The binder covered a surface of glycine cleavage system protein H from Niastella made mostly of strands and loops, with charged, polar and aromatic side chains close together and a helix at one edge. The binder was a nanobody (VHH) of 116 residues. All structures were models, and every effect on binding was predicted by scoring those modelled interfaces, not measured.

Target sequence: MSKSKFVKRDLYYTNDHEWIDYQGSVAYVGICEFKLKGIKQVHQMLFPEMLGVMKKGEVIATIHYEDYKISIHMPVDGKIVSINEALLPEGNNLLLTQPENNGWVALIVPSQPYERKGLLQPEQYRIFTKRKF

Starting nanobody: QVQLQESGGGLVQPGGSLRLSCAASGDISSIRRMGWYRQSPGKQRELVATINSNGNTAHVYSVKGRFTISRENAKNAWYLQMNSLKPEDTGVYYCHAFDSSRRESWGQGTQVTVSS

Predicted structure:
């Protein structure tokens, strides 16, 4: 009976493989599967002690795996109003299994509504990820 | 269109509890995210909590551990359980829905007053 319509997400991407999904006056932020490639287990997600008003490019979380870490950055200027606490328990794999939906990292209020300057659209990001470095 | 109706507001002492309810009608199958916002006198409307269609919740830091958003799919309703209320929680609480066409729907609001 309940037939889910395919809902078009309002997604944009950074060059550091963050995604932002605009949902009115707020947006979800996470990390793309591409950045997590090769990671078998996340040992810990760490968030800065003071999350609130952040500028584009500031670190909002770090992923710790083995002896390495990778950073997740704020995709636009804004305020972090919540984090995904389902990512906090050690040993959970939600980030690795669903990084681009239920494994979202932060809920934000952009400083300018629907700010998109400097972000990649889905097709642009797809092309970007095919580039050789 | 989705129509939203809040209930459950009132006057309560600091440390008390209230449960807000939101009933949705109309095109409810299109709702992607449901939530509660509040507006204190002289301030802008601010997010309090959200729950998406998958059941994932988020609460703003100022209410974390005290407020809990939940939903009851059979009744097309969602709730805000408000515990350990403080005077700064005083305001008008609005039920909110965001749909698949990026439209927002709001209730008319219910007053919550926390006062000794």
């Amino acid at each position: 009976m309940s037939k889910s319509k395919f809902v078009k997400r309002d997604l944009y991407y950074t060059n550091d493989h963050e995604w932002i999904d605009y949902q009115g006056s707020v947006a979800y932020v996470g990390i793309c599967e591409f950045k997590l490639k090769g990671i078998k287990q996340v040992h810990q997600m760490l968030f800065p002690e003071m999350l609130g008003v952040m500028k584009k490019g500031e670190v909002i979380a770090t992923i710790h795996y083995e002896d390495y870490k990778i950073s997740i950055h704020m995709p636009v200027d804004g305020k972090i109003v919540s984090i995904n606490e389902a990512l906090l328990p050690e040993g959970n794999n939600l980030l690795l299994t669903q990084p681009e939906n239920n494994g979202w990292v932060a809920l934000i209020v952009p400083s300018q509504p629907y700010e998109r300057k400097g972000l990649l659209q889905p097709e642009q990001y797809r092309i970007f990820t095919k580039r050789k470095f | 269109q989705v129509q939203l109706q809040e209930s459950g507001g009132g006057l309560v002492q600091p440390g008390g509890s209230l449960r807000l309810s939101c009933a949705a009608s109309g095109d409810i199958s299109s709702i992607r995210r449901m939530g509660w916002y509040r507006q204190s006198p002289g301030k802008q409307r601010e997010l309090v909590a959200t729950i998406n269609s998958n059941g994932n919740t988020a609460h703003v830091y100022s209410v974390k551990g005290r407020f809990t958003i939940s939903r009851e799919n059979a009744k097309n309703a969602w709730y805000l359980q408000m515990n350990s209320l403080k005077p700064e929680d005083t305001g008008v609480y609005y039920c909110h829905a965001f749909d698949s066409s990026r439209r927002e729907s709001w209730g008319q609001g219910t007053q919550v007053t926390v006062s000794s």

Numbering runs sequentially along each chain, not by an antibody scheme. At the start, the binder's CDR1 lay against the target's Asp21, Gln23 and Tyr28, CDR2 reached Tyr28, Ser82, Asn102 and Trp104, and CDR3 met Val7, Asp10, Gln23 and Gly24. Framework residues added contacts that included Val26, Val81 and Glu85. Each step edited the incumbent, the best design so far, and was judged against it.

Step 1, T50D in CDR2, gave a poorer predicted binder. The binder's Thr50 had hydrogen bonded to the target's Tyr28, whereas the aspartate variant could not be placed reliably. A charge may be costly to bury beside that ring. The starting design remained the incumbent.

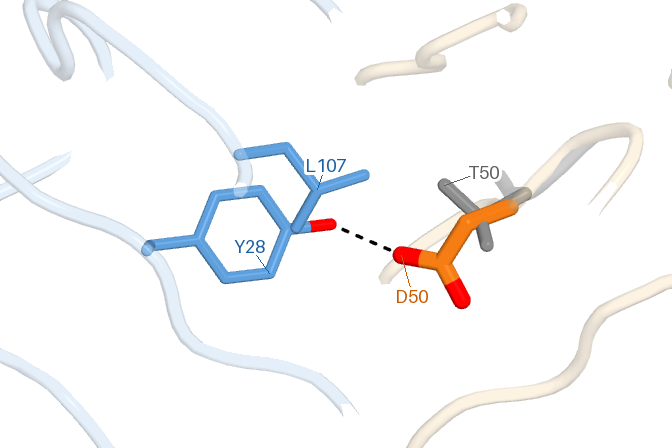
T50D beside the target's Tyr28 and Leu107, with the old side chain gray, the new one orange and target residues blue. These views use one predicted model apiece and draw its polar contacts as dashes; the text counts only contacts that most of the models share.

Step 2, R33S in CDR1, was predicted to strengthen binding greatly. The binder's Arg33 had hydrogen bonded to the side chain and backbone of the target's Gln23 and leaned on Tyr28. Serine kept only a contact with Gln23, but the surroundings adjusted: the binder's Arg32 no longer sat close to the like-charged target Arg9, and the binder's Asn52 settled against Tyr28. Removing a long, charged side chain probably let the loops seat better, outweighing the lost bonds. R33S was carried forward.

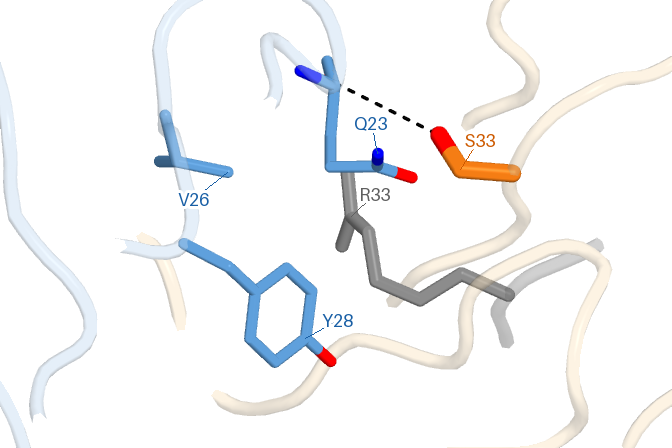
R33S with the target's Gln23, Val26 and Tyr28.

Step 3 combined S30I, I31T and R32V in CDR1, and the result was expected to be a much weaker binder. The binder's Ser30 and Ile31 had only grazed the target around Val7, but Arg32 had formed salt bridges with the target's Asp10 and Asp21 and a hydrogen bond to the Tyr22 backbone. The variant had no dependable pose. Valine can supply none of those polar interactions, which made it the main suspect, though the edits were not separated.

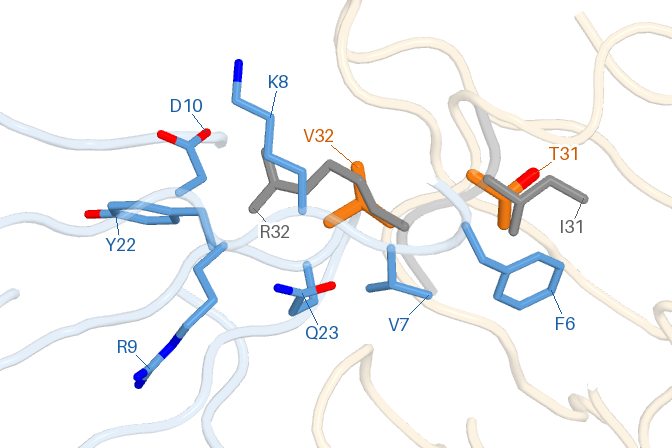
R32V and I31T near the target's Phe6 to Asp10, Tyr22 and Gln23.

In step 4, F98Q, S100R and E104L in CDR3 were expected to reduce affinity sharply. The binder's Phe98 had rested on the target's Gln23 and Gly24, Ser100 had met Val7, and Glu104 had brushed Ser25. The new arrangement was too uncertain to read. Losing a ring, adding a bulky cation or replacing an acid with a hydrophobe could each have contributed.

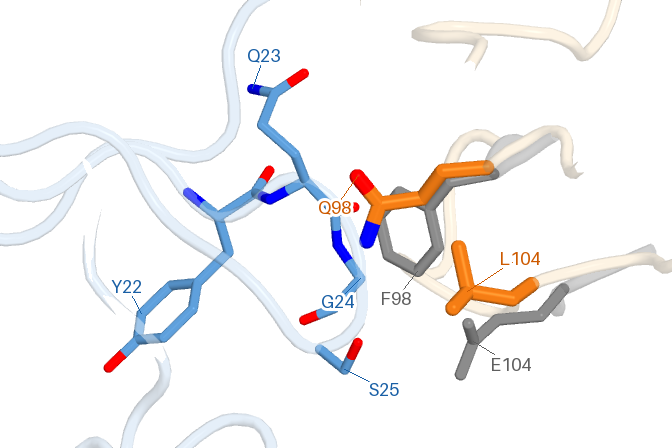
F98Q and E104L laid onto the earlier design's pose, with the target's Tyr22 to Ser25.

Step 5 paired S29T and S30G in CDR1 with H59Y in CDR2, producing a far poorer predicted binder. The CDR1 positions stayed in faint contact with the target near Val7, and the binder's Tyr59 kept the backbone hydrogen bond that histidine had made to the target's Ser82. Nearby, the binder's Val60 and Tyr61 lost interactions with the target's Val81, while Tyr61 gained others with Leu51 and Ile83. These modest exchanges did not explain so large a drop.

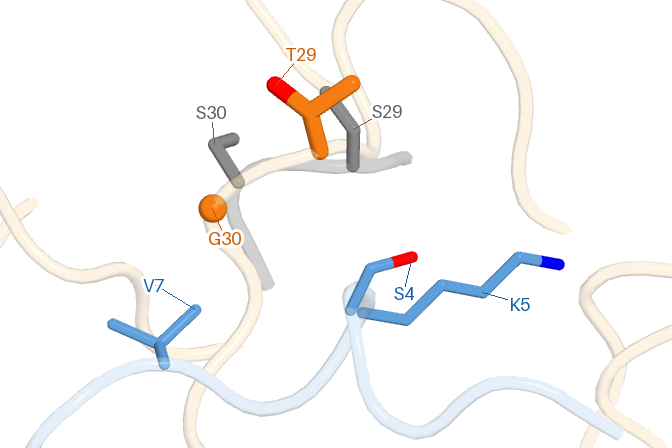
S29T and S30G beside the target's Ser4, Lys5 and Val7.

Step 6 made R32Q alone, which was predicted to weaken binding severely. The binder's Arg32 had linked the target's Asp10 and Asp21, and with glutamine the model found no convincing placement. A neutral amide can hydrogen bond but cannot form salt bridges, so this incumbent appeared to depend on the arginine's charge or reach. The R33S design stayed in place.

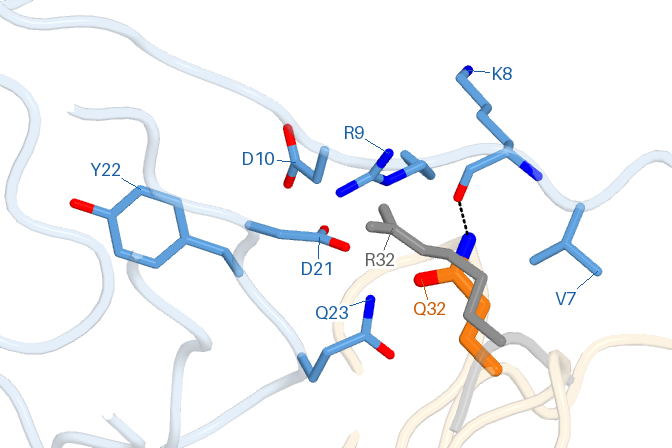
R32Q among the target's Val7 to Asp10 and Asp21 to Gln23.

Step 7 brought N54H and N56Y in CDR2 together with R102Y in CDR3 and gave a much poorer predicted binder. The binder's Asn54 and Asn56 had hydrogen bonded to the target's Asn101 and Asn102 respectively, and its Arg102 had paired with the target's Asp10. No trustworthy pose emerged. Rings may have crowded the small polar sites, and tyrosine could not preserve the salt bridge, but the blame could not be divided.

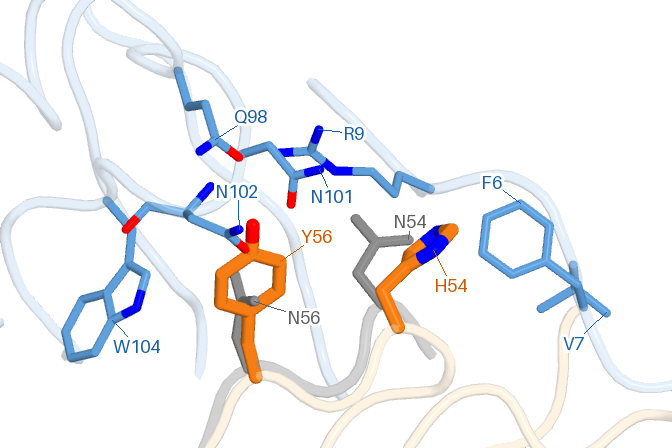
N56Y and N54H laid onto the earlier design's pose, near the target's Asn101, Asn102 and Trp104.

With N52L, N54S and T57D, all in CDR2, step 8 was expected to lower affinity substantially. The binder's Asn52 had lain against the target's Tyr28, Asn54 had bonded to Asn101, and Thr57 had skimmed Tyr28 and Trp104. How the variant would sit was unresolved. Removing the amides while adding a charge near aromatic residues may have disrupted the loop's fit.

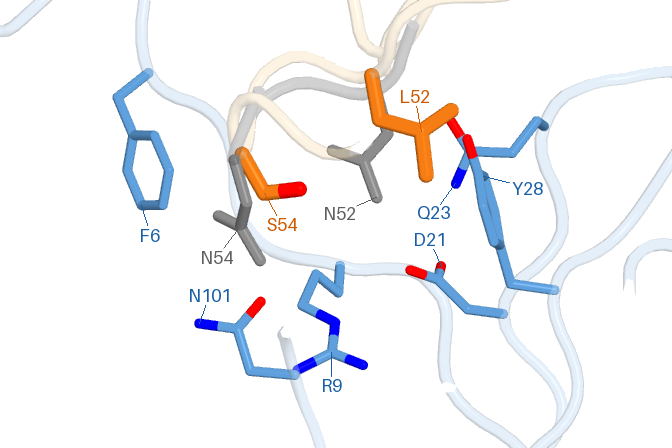
N52L and N54S laid onto the earlier design's pose, with the target's Gln23, Tyr28 and Asn101.

Step 9 joined R32Q in CDR1, S53W in CDR2 and F98Y in CDR3, and this design was expected to be a much stronger binder. The binder's Gln32 gave up the arginine's salt bridges and instead hydrogen bonded to the target's Gln23 and the Lys8 backbone. Where the binder's Ser53 had met only Phe6, tryptophan spread across the target's Val7, Arg9, Gln23 and Tyr28. Tyr98 kept phenylalanine's place on Gln23 and Gly24.

Because R32Q alone had been harmful in the predictions, the gain required at least one of its companions. The tryptophan's broad contact was the likeliest source, perhaps anchoring the loops so that arginine was dispensable, but no variant isolated it. All three edits entered the incumbent.

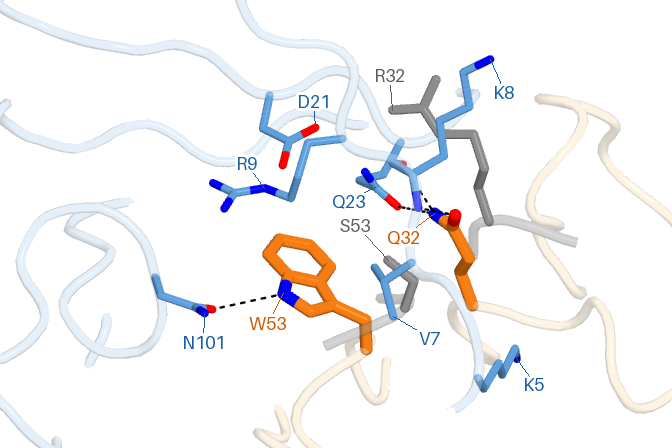
R32Q and S53W with the target's Val7, Lys8, Arg9, Asp21 and Gln23.

In step 10, S33Q was predicted to weaken binding considerably. The binder's Ser33 had hardly reached the target's Gln23, and glutamine added a hydrogen bond to that residue's backbone. However, the pose moved, and the binder's Gln32 and Trp53 lost their own interactions with Gln23. The new bond apparently came at the expense of better-placed neighbours.

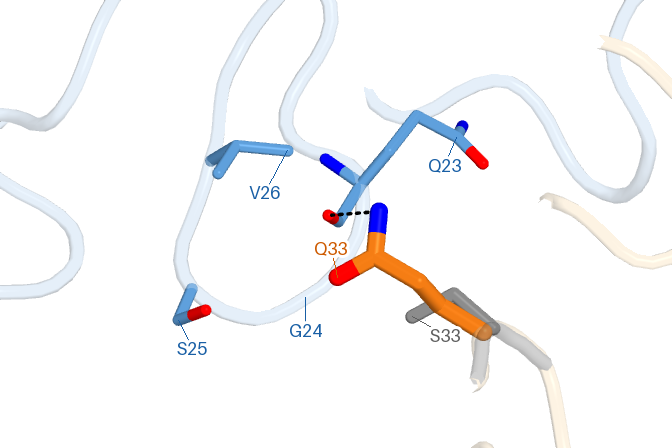
S33Q with the old binder laid onto the new pose, beside the target's Gln23 to Val26.

Step 11, N52F, yielded a far poorer predicted binder. The binder's Asn52 had nestled against the target's Tyr28, and the phenylalanine variant could not be positioned with confidence. Although stacking two rings might seem attractive, there may have been too little room next to the binder's Trp53, or a need for a polar group.

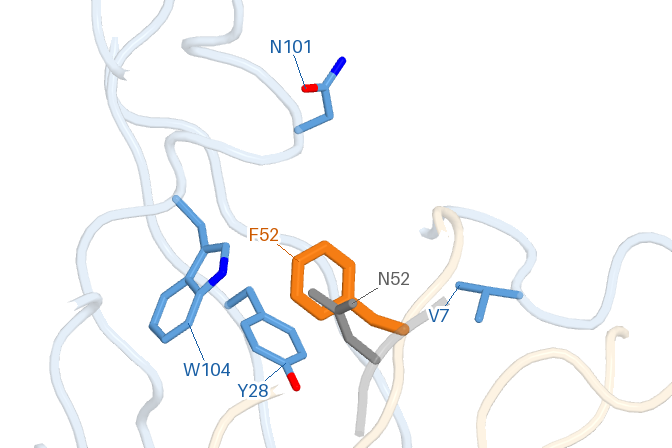
N52F with the target's Val7, Tyr28, Asn101 and Trp104.

Step 12, Y98T, was expected to cut affinity heavily. The binder's Tyr98 had covered the target's Gln23 and Gly24, and threonine left the binding mode undetermined. Glycine exposes a flat stretch of backbone that suits an aromatic face, which a short, branched side chain probably could not replace.

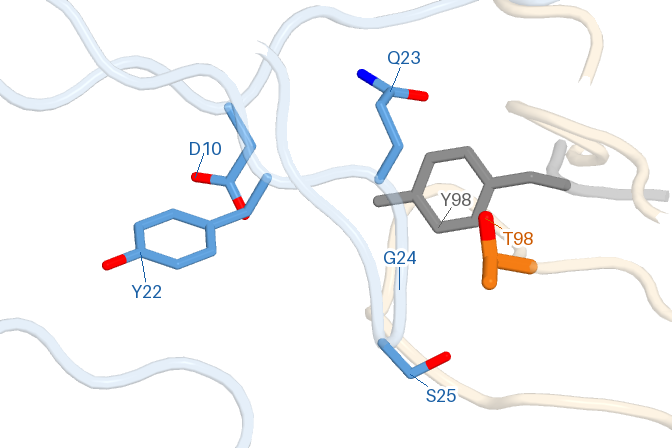
Y98T near the target's Asp10 and Tyr22 to Ser25.

After S33N in step 13, the design was expected to be a weaker binder. Asparagine made firmer contact with the target's Gln23 than serine had, but the binder's Gln32 lost its packing against the target's Lys8. As with glutamine, an amide here seemed to disturb its neighbour. The step 9 design remained the incumbent.

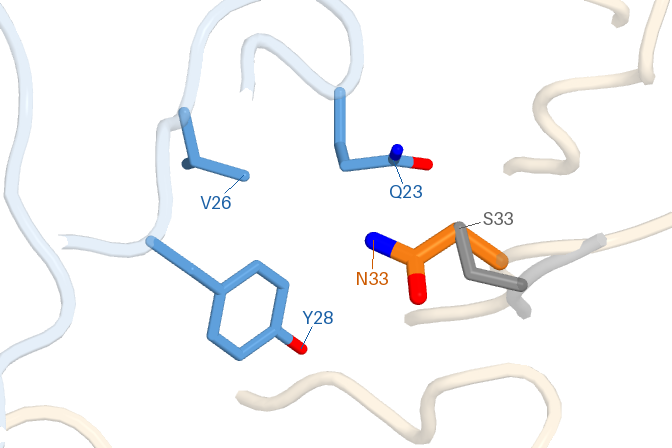
S33N with the target's Gln23, Val26 and Tyr28.

Step 14, S33L, was expected to enhance affinity. In place of serine's faint touch on the target's Gln23, leucine lay against Tyr28. The binder's Asn52 gained a hydrogen bond to Tyr28 and its Asn56 one to the target's Trp104, although the binder's Leu47 and Ala58 lost contacts. Leucine is close to asparagine in size, so its advantage probably came from offering a nonpolar surface to the ring without competing for Gln23. S33L was kept.

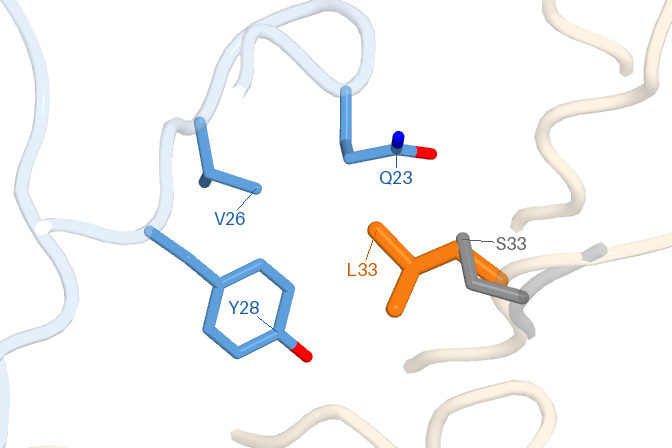
S33L with the target's Gln23, Val26 and Tyr28.

Step 15, Y98A, was predicted to weaken binding greatly. The binder's Ala98 scarcely reached the target's Gln23 and Gly24, which tyrosine had covered, and its Asn54 lost the hydrogen bond to the target's Asn101. New contacts elsewhere did not compensate. Together with the threonine result, this suggested that the position needed a broad ring.

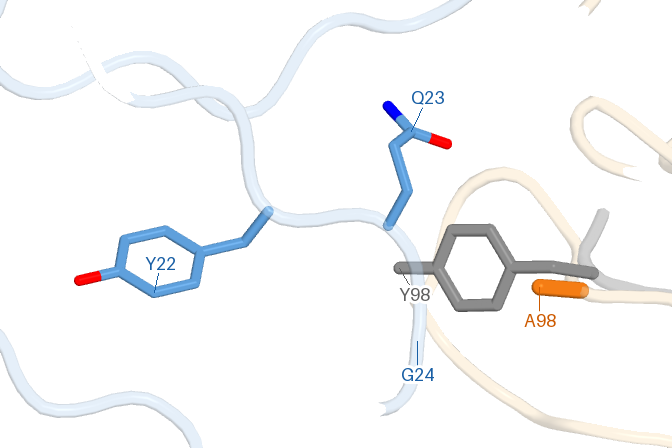
Y98A against the target's Tyr22, Gln23 and Gly24.

Step 16, E104W in CDR3, made a much poorer predicted binder. By then the binder's Glu104 rested against the target's Gly24 and hydrogen bonded to Ser25, whereas the tryptophan variant lacked a reliable pose. A bulky ring probably fitted this small polar turn badly and could not stand in for the carboxylate.

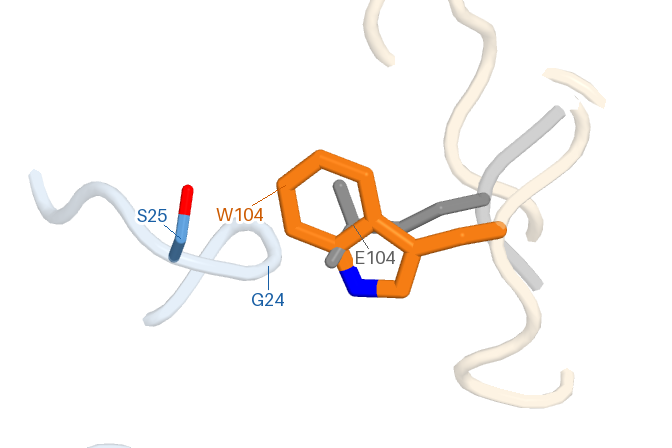
E104W beside the target's Gly24 and Ser25.

In step 17, N56S left predicted binding essentially unchanged. Serine preserved the hydrogen bond that the binder's Asn56 had made to the target's Trp104. The binder's Asn52 lost its bond to Tyr28, while Ala58 and Val60 regained contact with the target's Trp104 and Val81. Either small polar residue seemed adequate, and the incumbent kept asparagine.

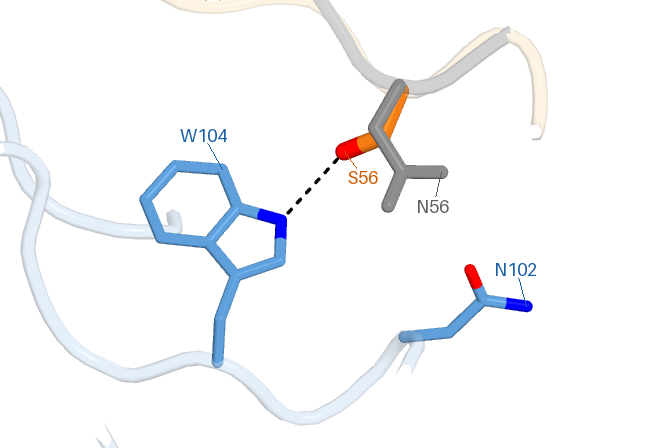
N56S with the target's Asn102 and Trp104.

The best design overall was that of step 14, carrying R32Q, R33L, S53W and F98Y relative to the start. It was a far better predicted binder than the starting nanobody, and its interface was modelled with confidence.

Final nanobody: QVQLQESGGGLVQPGGSLRLSCAASGDISSIQLMGWYRQSPGKQRELVATINWNGNTAHVYSVKGRFTISRENAKNAWYLQMNSLKPEDTGVYYCHAYDSSRRESWGQGTQVTVSS

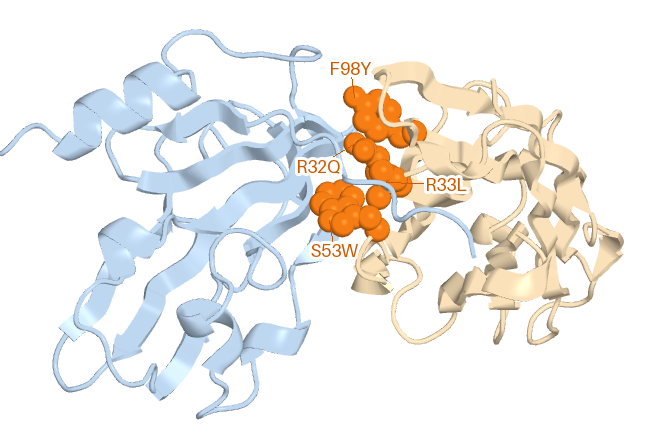
The whole final complex, with the target pale blue, the binder pale orange and side chains that differ from the start as orange spheres.

On this target, the predictions favored a binder that covered Gln23, Gly24 and Tyr28 with aromatic and nonpolar side chains and surrounded them with polar contacts. Binder position 98 called for an aromatic ring over Gln23 and Gly24, and position 33 did best with leucine against Tyr28, followed by serine. Tryptophan at binder position 53, spanning Val7, Arg9, Gln23 and Tyr28, was favored as a package with Gln32 and Tyr98. Without those companions, position 32 did better with arginine.

Around that core, the favored design kept the binder's Asn52 at Tyr28, Asn54 at Asn101 and Asn102, Asn56 (or serine) at Trp104, and Glu104 at Ser25. Salt bridges from its Arg102 to the target's Asp10 and from its Lys64 to Glu85 completed the interface, though neither was tested alone. The edits to avoid, by these predictions, were aspartate at binder position 50, arginine or an amide at 33, large rings at 52 or 104, and small side chains at 98.